The target is a bacterial 2-C-methyl-D-erythritol 2,4-cyclodiphosphate synthase: MPGGTRIGIGYDSHRFADGRRLVLGGVAVPDARGLAGHSDGDAVCHAVIDAVLGAVAGADVGGLFPDTDPAWKDADSLVLLRHAWARVAAAGWRIGNLDLVVICHRPKIGPIAGAIRRSVAGALDADTERIGIKGKTPEGTSSLEDALVVHAVVLLERR

The starting design is a 79-residue minibinder: GKKRKKTKEELEELKAELEKLEAELKKINAEANEIHKKQIHAESEEEFDRLEKEFHKVLKEQVKVKRKVNRQEEKIARQ

Structure prediction before any mutation:
């Protein structure tokens, strides 16, 4: 009996950096400071990859998902998200839902949430209604005040 | 060095090259996406693995072009 559901949790954080455009969930955000790090620094895609791979890591896909290949870190993050998803989907999973929290002072997430939801849903072959995203500010209580942090929680359903 | 400021003409040439690189990247990413669509529906491990090898070739090309895009963006930002 093919069974069940799986839950995955993902996290990523980056400090802001000048001289780069901000990309979140494959969506370029104009007039915003980008994130430090490799490639496009897309913390949303990274957190979602982390969540979907984590959801299946102890079941059918250990060792089959190279998690440290340097070429992957330099590539466009939306392409890497689609790649990770292709393997998970081929193993018989679909998105139940995905919820994202983006913590940063800027940009405000509300105005770009729809675009991010559509972009991530497309990469996961899912209806947009299955993707949630909201923004929060750090409110001065975190050592990550000059950073953008993403938490992702995914529910996978067996087909 | 000597040429710290860029003329309008120099900046336009840099932006035109960025546009060309971005178009190349878009084509490569479309290729990767088609591979992933096929992988989702692969009916055998052998077919999936063949598509994985194709993806790795495309990924190497994407990384090369992406590095050129990043360098071009830095040149433009230094004006």
């Amino acid at each position: 009996m093919p069974g069940g559901t799986r839950i995955g949790i993902g996290y990523d954080s980056h400090r802001f950096a000048d001289g780069r455009r901000l990309v979140l969930g494959g969506v370029a955000v104009p007039d915003a400071r980008g994130l430090a790090g490799h490639s496009d620094g897309d913390a949303v895609c990274h957190a979602v990859i982390d969540a979907v791979l984590g959801a299946v890591a102890g079941a059918d896909v250990g060792g089959l998902f190279p998690d440290t290949d340097p070429a992957w870190k330099d590539a466009d993050s939306l392409v890497l998200l689609r790649h990770a998803w292709a393997r998970v989907a081929a193993a018989g999973w679909r998105i139940g839902n995905l919820d994202l929290v983006v913590i940063c002072h800027r940009p405000k997430i509300g105005p770009i949430a729809g675009a991010i939801r559509r972009s991530v849903a497309g990469a996961l072959d899912a209806d947009t209604e299955r993707i949630g995203i909201k923004g929060k500010t750090p409110e001065g209580t975190s050592s990550l005040e000059d950073a953008l942090v993403v938490h992702a929680v995914v529910l996978l359903e067996r087909r | 060095g000597k040429k710290r400021k860029k003329t309008k003409e120099e900046l336009e040439e840099l932006k035109a090259e960025l546009e060309k690189l971005e178009a190349e990247l878009k084509k490569i990413n479309a290729e990767a996406n088609e591979i992933h669509k096929k992988q989702i529906h692969a009916e055998s491990e052998e077919e999936f693995d063949r598509l994985e090898k194709e993806f790795h070739k495309v990924l190497k090309e994407q990384v090369k072009v992406k590095r050129k895009v990043n360098r071009q963006e830095e040149k433009i930002a230094r004006q």

The binder lays two helices against a site of helices and loops. The target's helical part includes V79, R82, H83, A86, R87 and A90, while its loops supply G19 to R21, S39, D40, A71, W72 and D74 to D76.

All structures and effects here are computed by predicting and comparing interfaces, and none is measured. Each trial makes swaps in the best binder so far, called the working design.

## Trial 1

What happens to binding when the binder carries N29Q, F48L and Q62Y? It is predicted to deteriorate sharply, and the variant cannot be placed reliably on the target.

Binder N29 hydrogen-bonds to target D76, binder Q62 to that residue's backbone, and binder F48 rests on target R87 and A90. Lengthening one amide and replacing the other with a ring may disrupt the bonds, but no swap can be singled out.

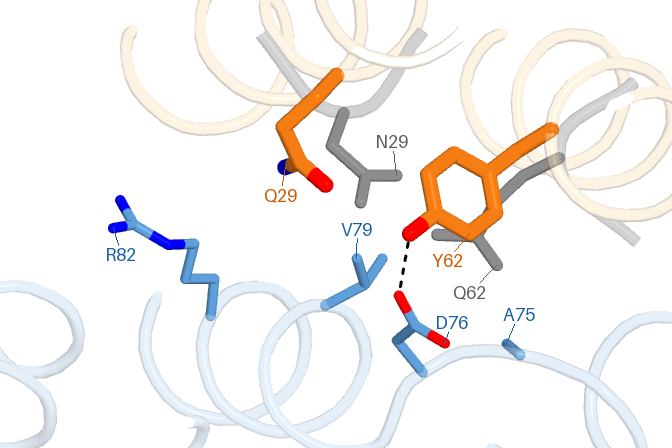
Q62Y and N29Q near target A75, D76, V79 and R82, with old side chains gray, new ones orange and target residues blue. Here and below, any dashes link polar atoms that lie close in one sampled model; some don't hold up in repeat predictions, and the text doesn't count them.

## Trial 2

Is this binder improved by E22D, V63I and K66R? It appears so, with a large predicted gain, and the variant becomes the working design.

On the first helix, binder D22 forms a salt bridge with target R21, where glutamate had no lasting contact. On the second, I63 keeps valine's contacts with target D74 and A75 and also reaches A71. Binder K66 only grazed the target, whereas R66 lies against target S39 and D40 and pairs with D76. Arginine's broad charged tip plausibly suits this acidic patch, though all three swaps share the credit.

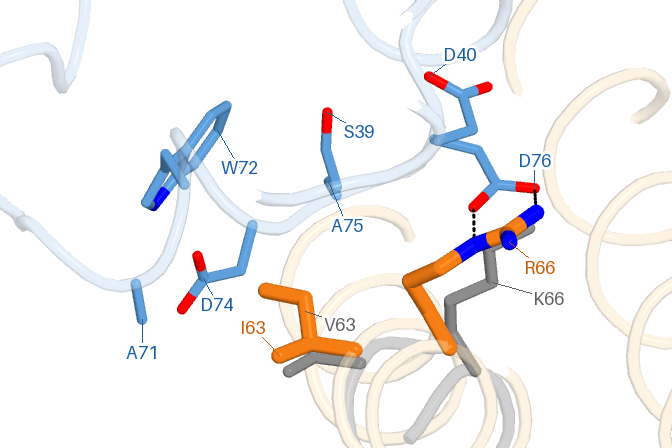
V63I and K66R near target S39, D40, A71 and D74 to D76.

## Trial 3

Do A32W, I40Y, I63M and R66N help, hinder or do neither? They are a major predicted hindrance, leaving no dependable pose.

Asparagine cannot supply binder R66's salt bridge to target D76, and methionine replaces the branched I63 beside target A75. Large rings also arrive at binder positions 32 and 40, near target V79 and A86. Lost charge and crowding are both possible causes.

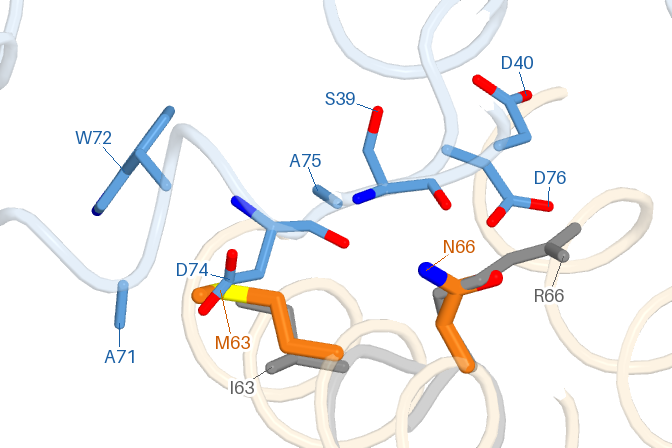
R66N and I63M laid onto the earlier pose, near target S39, D40 and D74 to D76.

## Trial 4

Would the F48M variant bind more weakly or more strongly than the working design? Probably neither: the predictions are roughly equal, so F48 stays.

On the binder's second helix, methionine leans on target R87 just as phenylalanine does. This contact seems to need no aromatic ring.

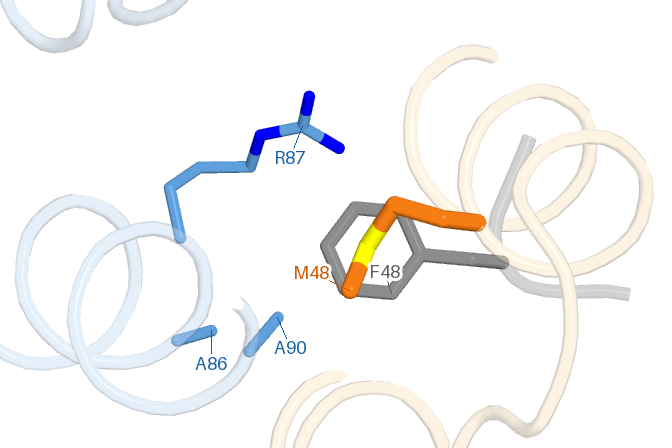
F48M near target A86, R87 and A90.

## Trial 5

What happens to binding with E52A, L59I, N70L and A77L? Predicted binding falls steeply, and no convincing complex emerges.

Binder E52 hydrogen-bonds to target H83, and binder N70 to the backbone of target S39. Neither replacement side chain can do that. Isoleucine also reshapes the residue facing target W72 and A75, while leucine adds bulk near target G19. Any of these could contribute.

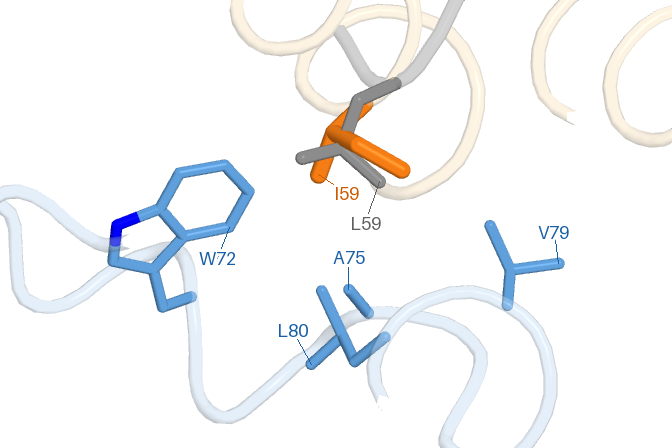
L59I near target W72, A75, V79 and L80.

## Trial 6

Is the binder improved by L25N, E52S and E73D? It appears not; predicted binding is about the same, and the swaps are dropped.

Binder N25 gains a hydrogen bond to target D76, while S52 gives up the one to target H83. Binder E73 pairs with target R20 and R21, and the shorter D73 keeps R21. Gains and losses may cancel, but the bond to target H83 looks dispensable here.

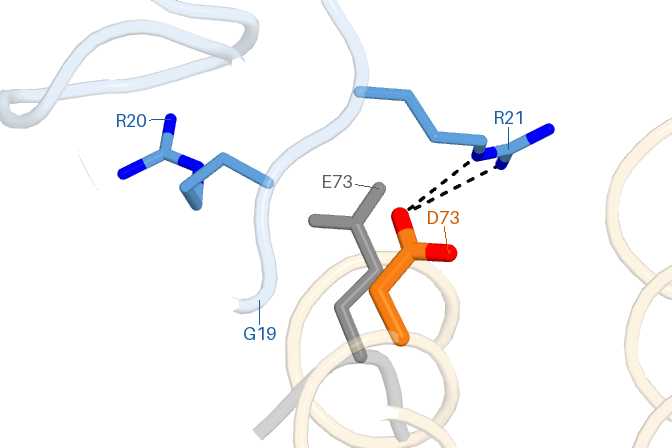
E73D near target G19, R20 and R21.

## Trial 7

What is the verdict on H36W, Q62M and E73N? They are a severe predicted hindrance, and the binder shifts on the target.

Binder H36 sits against target R82 and A86, whereas the larger tryptophan lies on H83 and R87. Binder M62 touches target V79 but loses glutamine's bond to the D76 backbone. Neutral N73 loses the salt bridges to target R20 and R21. Added bulk and missing polar anchors could each explain the shift.

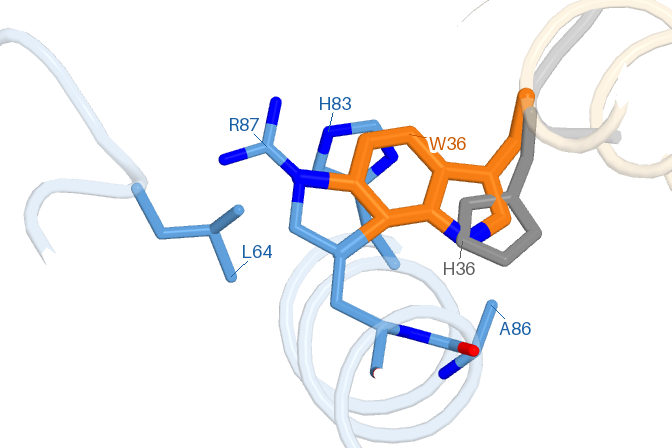
H36W, with the old binder laid onto the new pose, near target H83, A86 and R87.

## Trial 8

Would L59D make binding weaker or stronger? Most likely neither, as the prediction stays about level, and L59 is kept.

Binder L59 nestles against target W72 and A75, which aspartate only brushes. Losing nonpolar contact would normally cost something. New contacts from binder H36 to target H83 and binder I40 to target A89 may compensate.

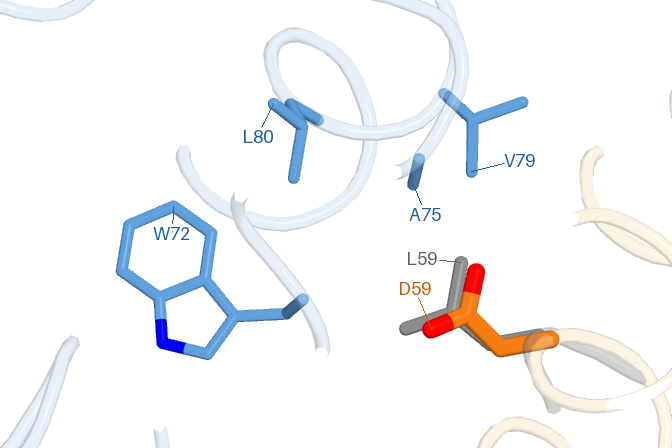
L59D near target W72, A75, V79 and L80.

## Trial 9

What happens when the binder carries K37R, R66D and E73K? Predicted binding deteriorates greatly, with no trustworthy pose.

Binder K37 has no stable contact to lose, but the other swaps reverse paired charges. In the earlier pose, binder D66 would face target D40 and D76, and binder K73 would face target R20 and R21. Repulsion is a likely explanation.

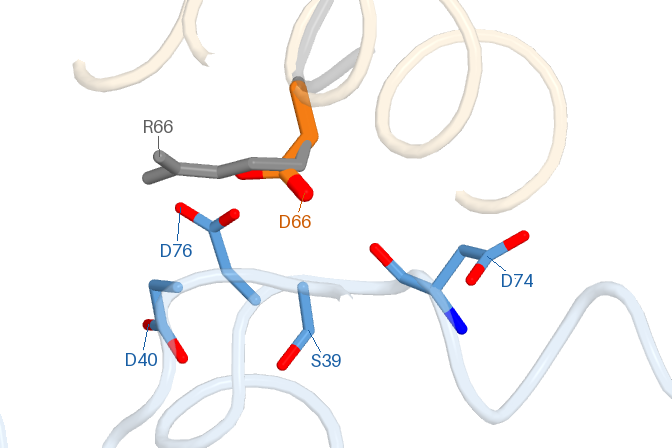
R66D laid onto the earlier pose, near target S39, D40, D74 and D76.

## Trial 10

Is the binder improved by N33V? It appears so: predicted binding is better, and V33 enters the working design.

Asparagine on the first helix both touches and hydrogen-bonds to target R82, while valine keeps only the packing. Nearby, binder H36 trades its bond to the target R82 backbone for contact with V79 and H83. Closer nonpolar packing may be worth more here than those hydrogen bonds.

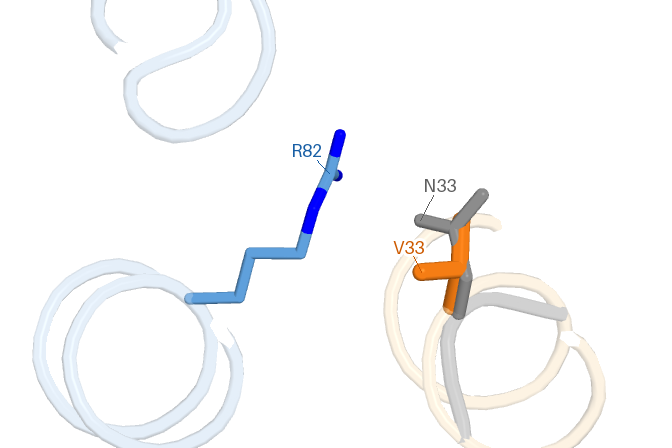
N33V beside target R82.

## Trial 11

Do D22E, V33N, K37L and H56Q help or hinder? They hinder predicted binding considerably.

Binder E22 still pairs with target R21, and L37 stays clear of the target. Binder N33 regains its bond to target R82, but this undoes the previous gain, and binder H36 leaves target V79. Binder Q56 loses histidine's contact with target W72. The reversal at 33 probably explains part of the decline.

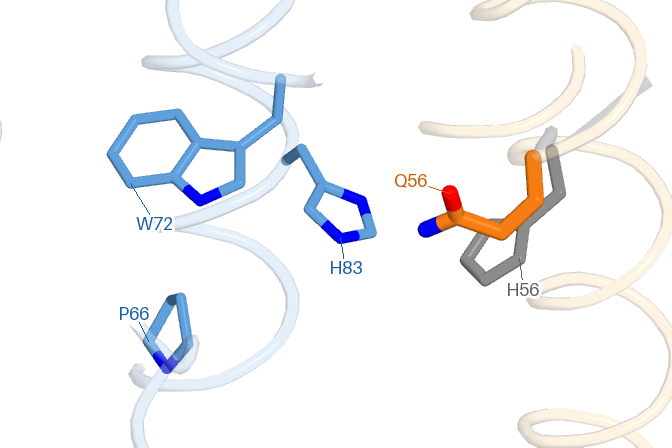
H56Q near target P66, W72 and H83.

## Trial 12

Would the L25P, E73Q and A77L variant bind more weakly or more strongly? More weakly, the prediction suggests.

Binder Q73 lacks the charge that paired glutamate with target R20 and R21. Binder P25, like leucine, only skims target D76, but proline tends to distort a helix. Binder L77 touches target G19 as alanine did, making the other swaps the likelier causes.

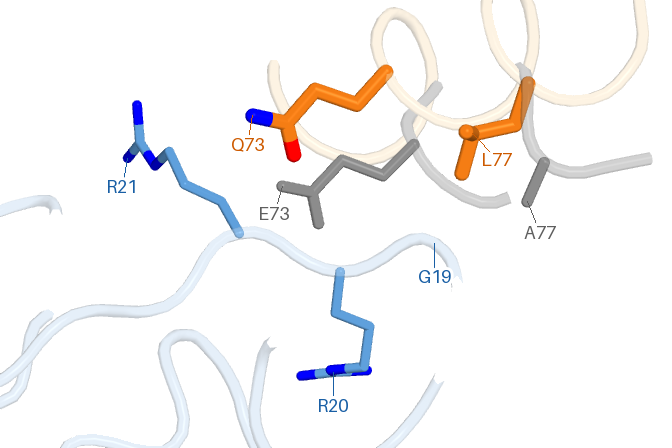
E73Q and A77L near target G19, R20 and R21.

## Trial 13

What happens to binding with L18E, Q39L and I63Y? It is predicted to suffer badly, and the binder finds no reliable placement.

Binder L18 rests on target R21, and Q39 hardly reaches target A86. Binder I63 fits against target A71, D74 and A75, where tyrosine may be too large, though this trial cannot separate the swaps.

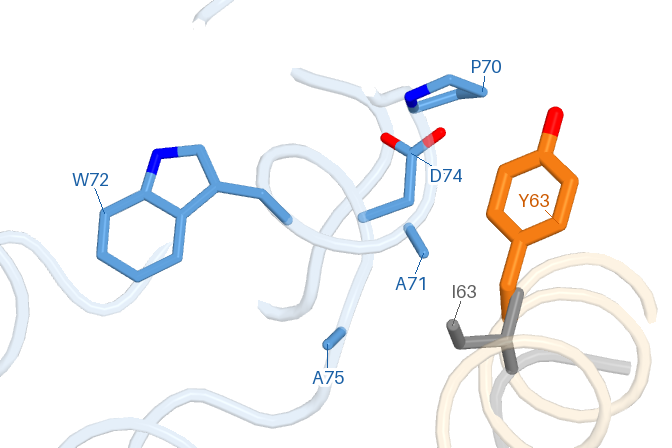
I63Y near target A71, W72, D74 and A75.

## Trial 14

Is the binder improved by H36Y, E52L and F55T? It appears not; predicted binding worsens.

Binder Y36 reaches target W85 and bonds to the backbone of target A123, but leaves V79 and H83. Binder L52 replaces a hydrogen bond to target H83 with packing. Binder F55 spans target W72, V79 and H83, whereas the small threonine keeps only H83. The new contacts apparently fail to repay that lost coverage.

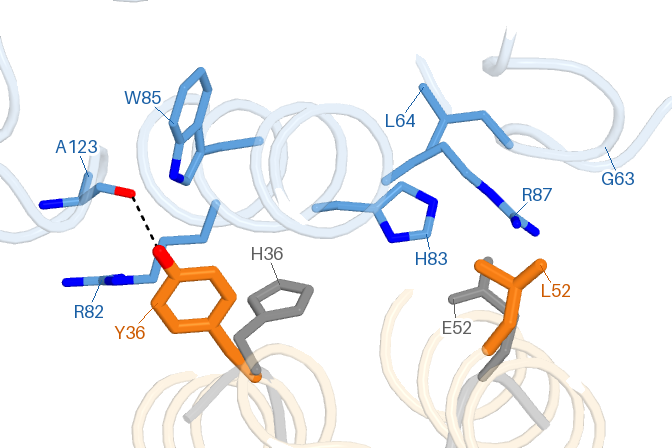
H36Y and E52L near target R82, H83, W85, R87 and A123.

## Trial 15

Is Q39M a help, a hindrance or neither? It is a predicted hindrance.

Methionine settles on target A86, which glutamine scarcely touched. However, binder N29 and H36 both lose target V79, and H36 also loses target H83. One added contact seems to come at the expense of others along the first helix.

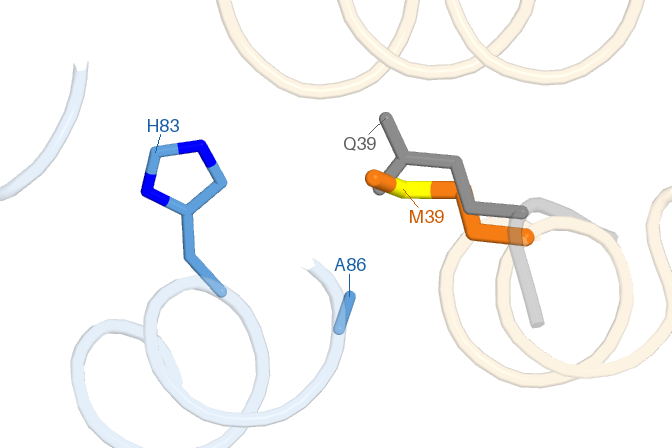
Q39M near target H83 and A86.

## Trial 16

Would D22S, H56I and Q62F weaken or strengthen binding? They are predicted to weaken it greatly, leaving the pose uncertain.

Serine removes the charge that pairs binder D22 with target R21, and isoleucine replaces the ring against target W72. Phenylalanine cannot make binder Q62's bond to the target D76 backbone. Every replacement of Q62 so far accompanies a large loss, though always alongside other swaps.

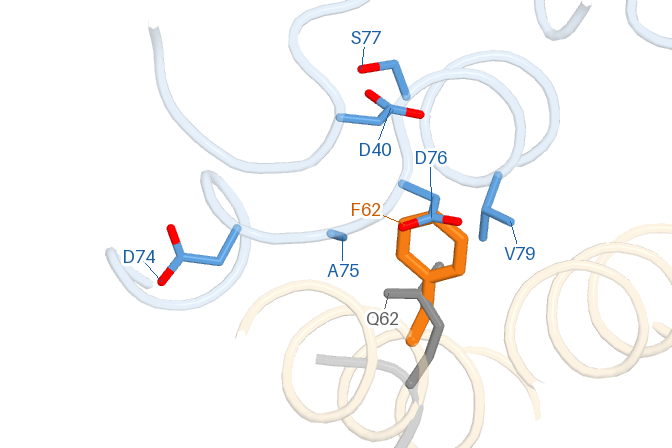
Q62F laid onto the earlier pose, near target D40, D74 to S77 and V79.

## Trial 17

What happens to binding with R66K? Predicted binding drops sharply, and no credible pose remains.

Binder R66 contacts target S39 and D40 and pairs with D76, despite the like charge of target R21 nearby. Lysine keeps the positive charge, so arginine's reach and flat, hydrogen-bonding tip are probably what matter. This lone reversal suggests that K66R contributed substantially in trial 2.

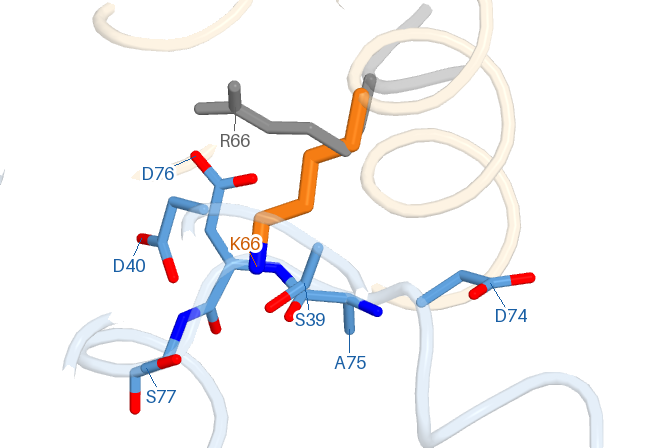
R66K laid onto the earlier pose, near target S39, D40 and D74 to S77.

## Trial 18

Is the binder improved by H56A? It appears not; the prediction hardly changes, and H56 stays.

Alanine gives up most of histidine's contact with target W72. That contact therefore seems minor, which points toward the other swaps in trials 11 and 16.

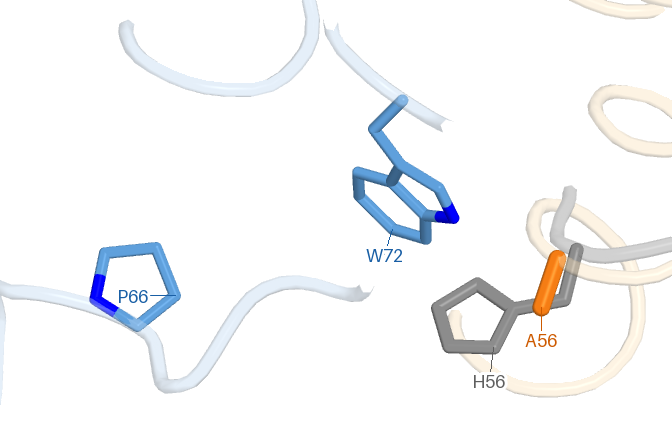
H56A near target P66 and W72.

## Trial 19

What is the verdict on K3R, H36L, Q39M and L59M? Together they help predicted binding, and all are carried forward.

Binder position 3 lies in a loop and has no lasting target contact either way. Binder L36 keeps histidine's contacts with target R82 and H83 but loses V79, which binder M59 now reaches in addition to target W72 and A75. Binder M39 only grazes target H83. Since Q39M was unfavorable alone, the gain may come from positions 36 and 59, or from the combination.

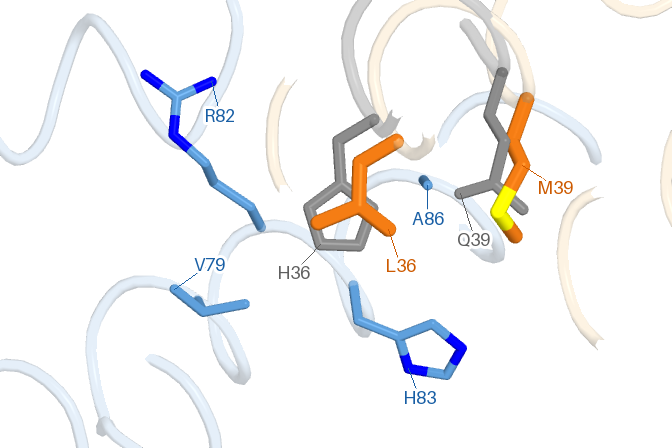
H36L and Q39M near target V79, R82, H83 and A86.

## What the target favors

The best design overall carries K3R, E22D, N33V, H36L, Q39M, L59M, V63I and K66R, and is predicted to bind far better than the start: GKRRKKTKEELEELKAELEKLDAELKKINAEAVEILKKMIHAESEEEFDRLEKEFHKVMKEQIKVRRKVNRQEEKIARQ

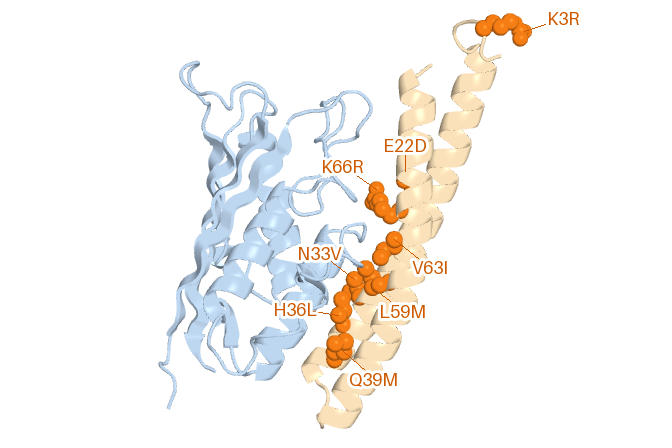
The final complex, with the target pale blue, the binder pale orange and side chains that differ from the start as orange spheres.

The predictions most clearly favor arginine at binder position 66, against target S39, D40 and D76, where even lysine falls short. With evidence only from grouped swaps, they also favor glutamine at 62 for the target D76 backbone and acidic residues at 22 and 73 for target R21.

Along the target helix bearing V79, R82 and H83, the predictions favor nonpolar packing, most directly from valine at binder position 33. The best design adds leucine at 36, methionine at 59 and isoleucine at 63, the last two meeting target W72 and A75, and retains phenylalanine at 55. Binder positions 48, 56 and 59 each tolerate a single swap with little predicted effect.

The changes to avoid are removing or reversing the paired charges, introducing Q39M alone and, more tentatively, placing large rings at binder positions 36, 62 or 63.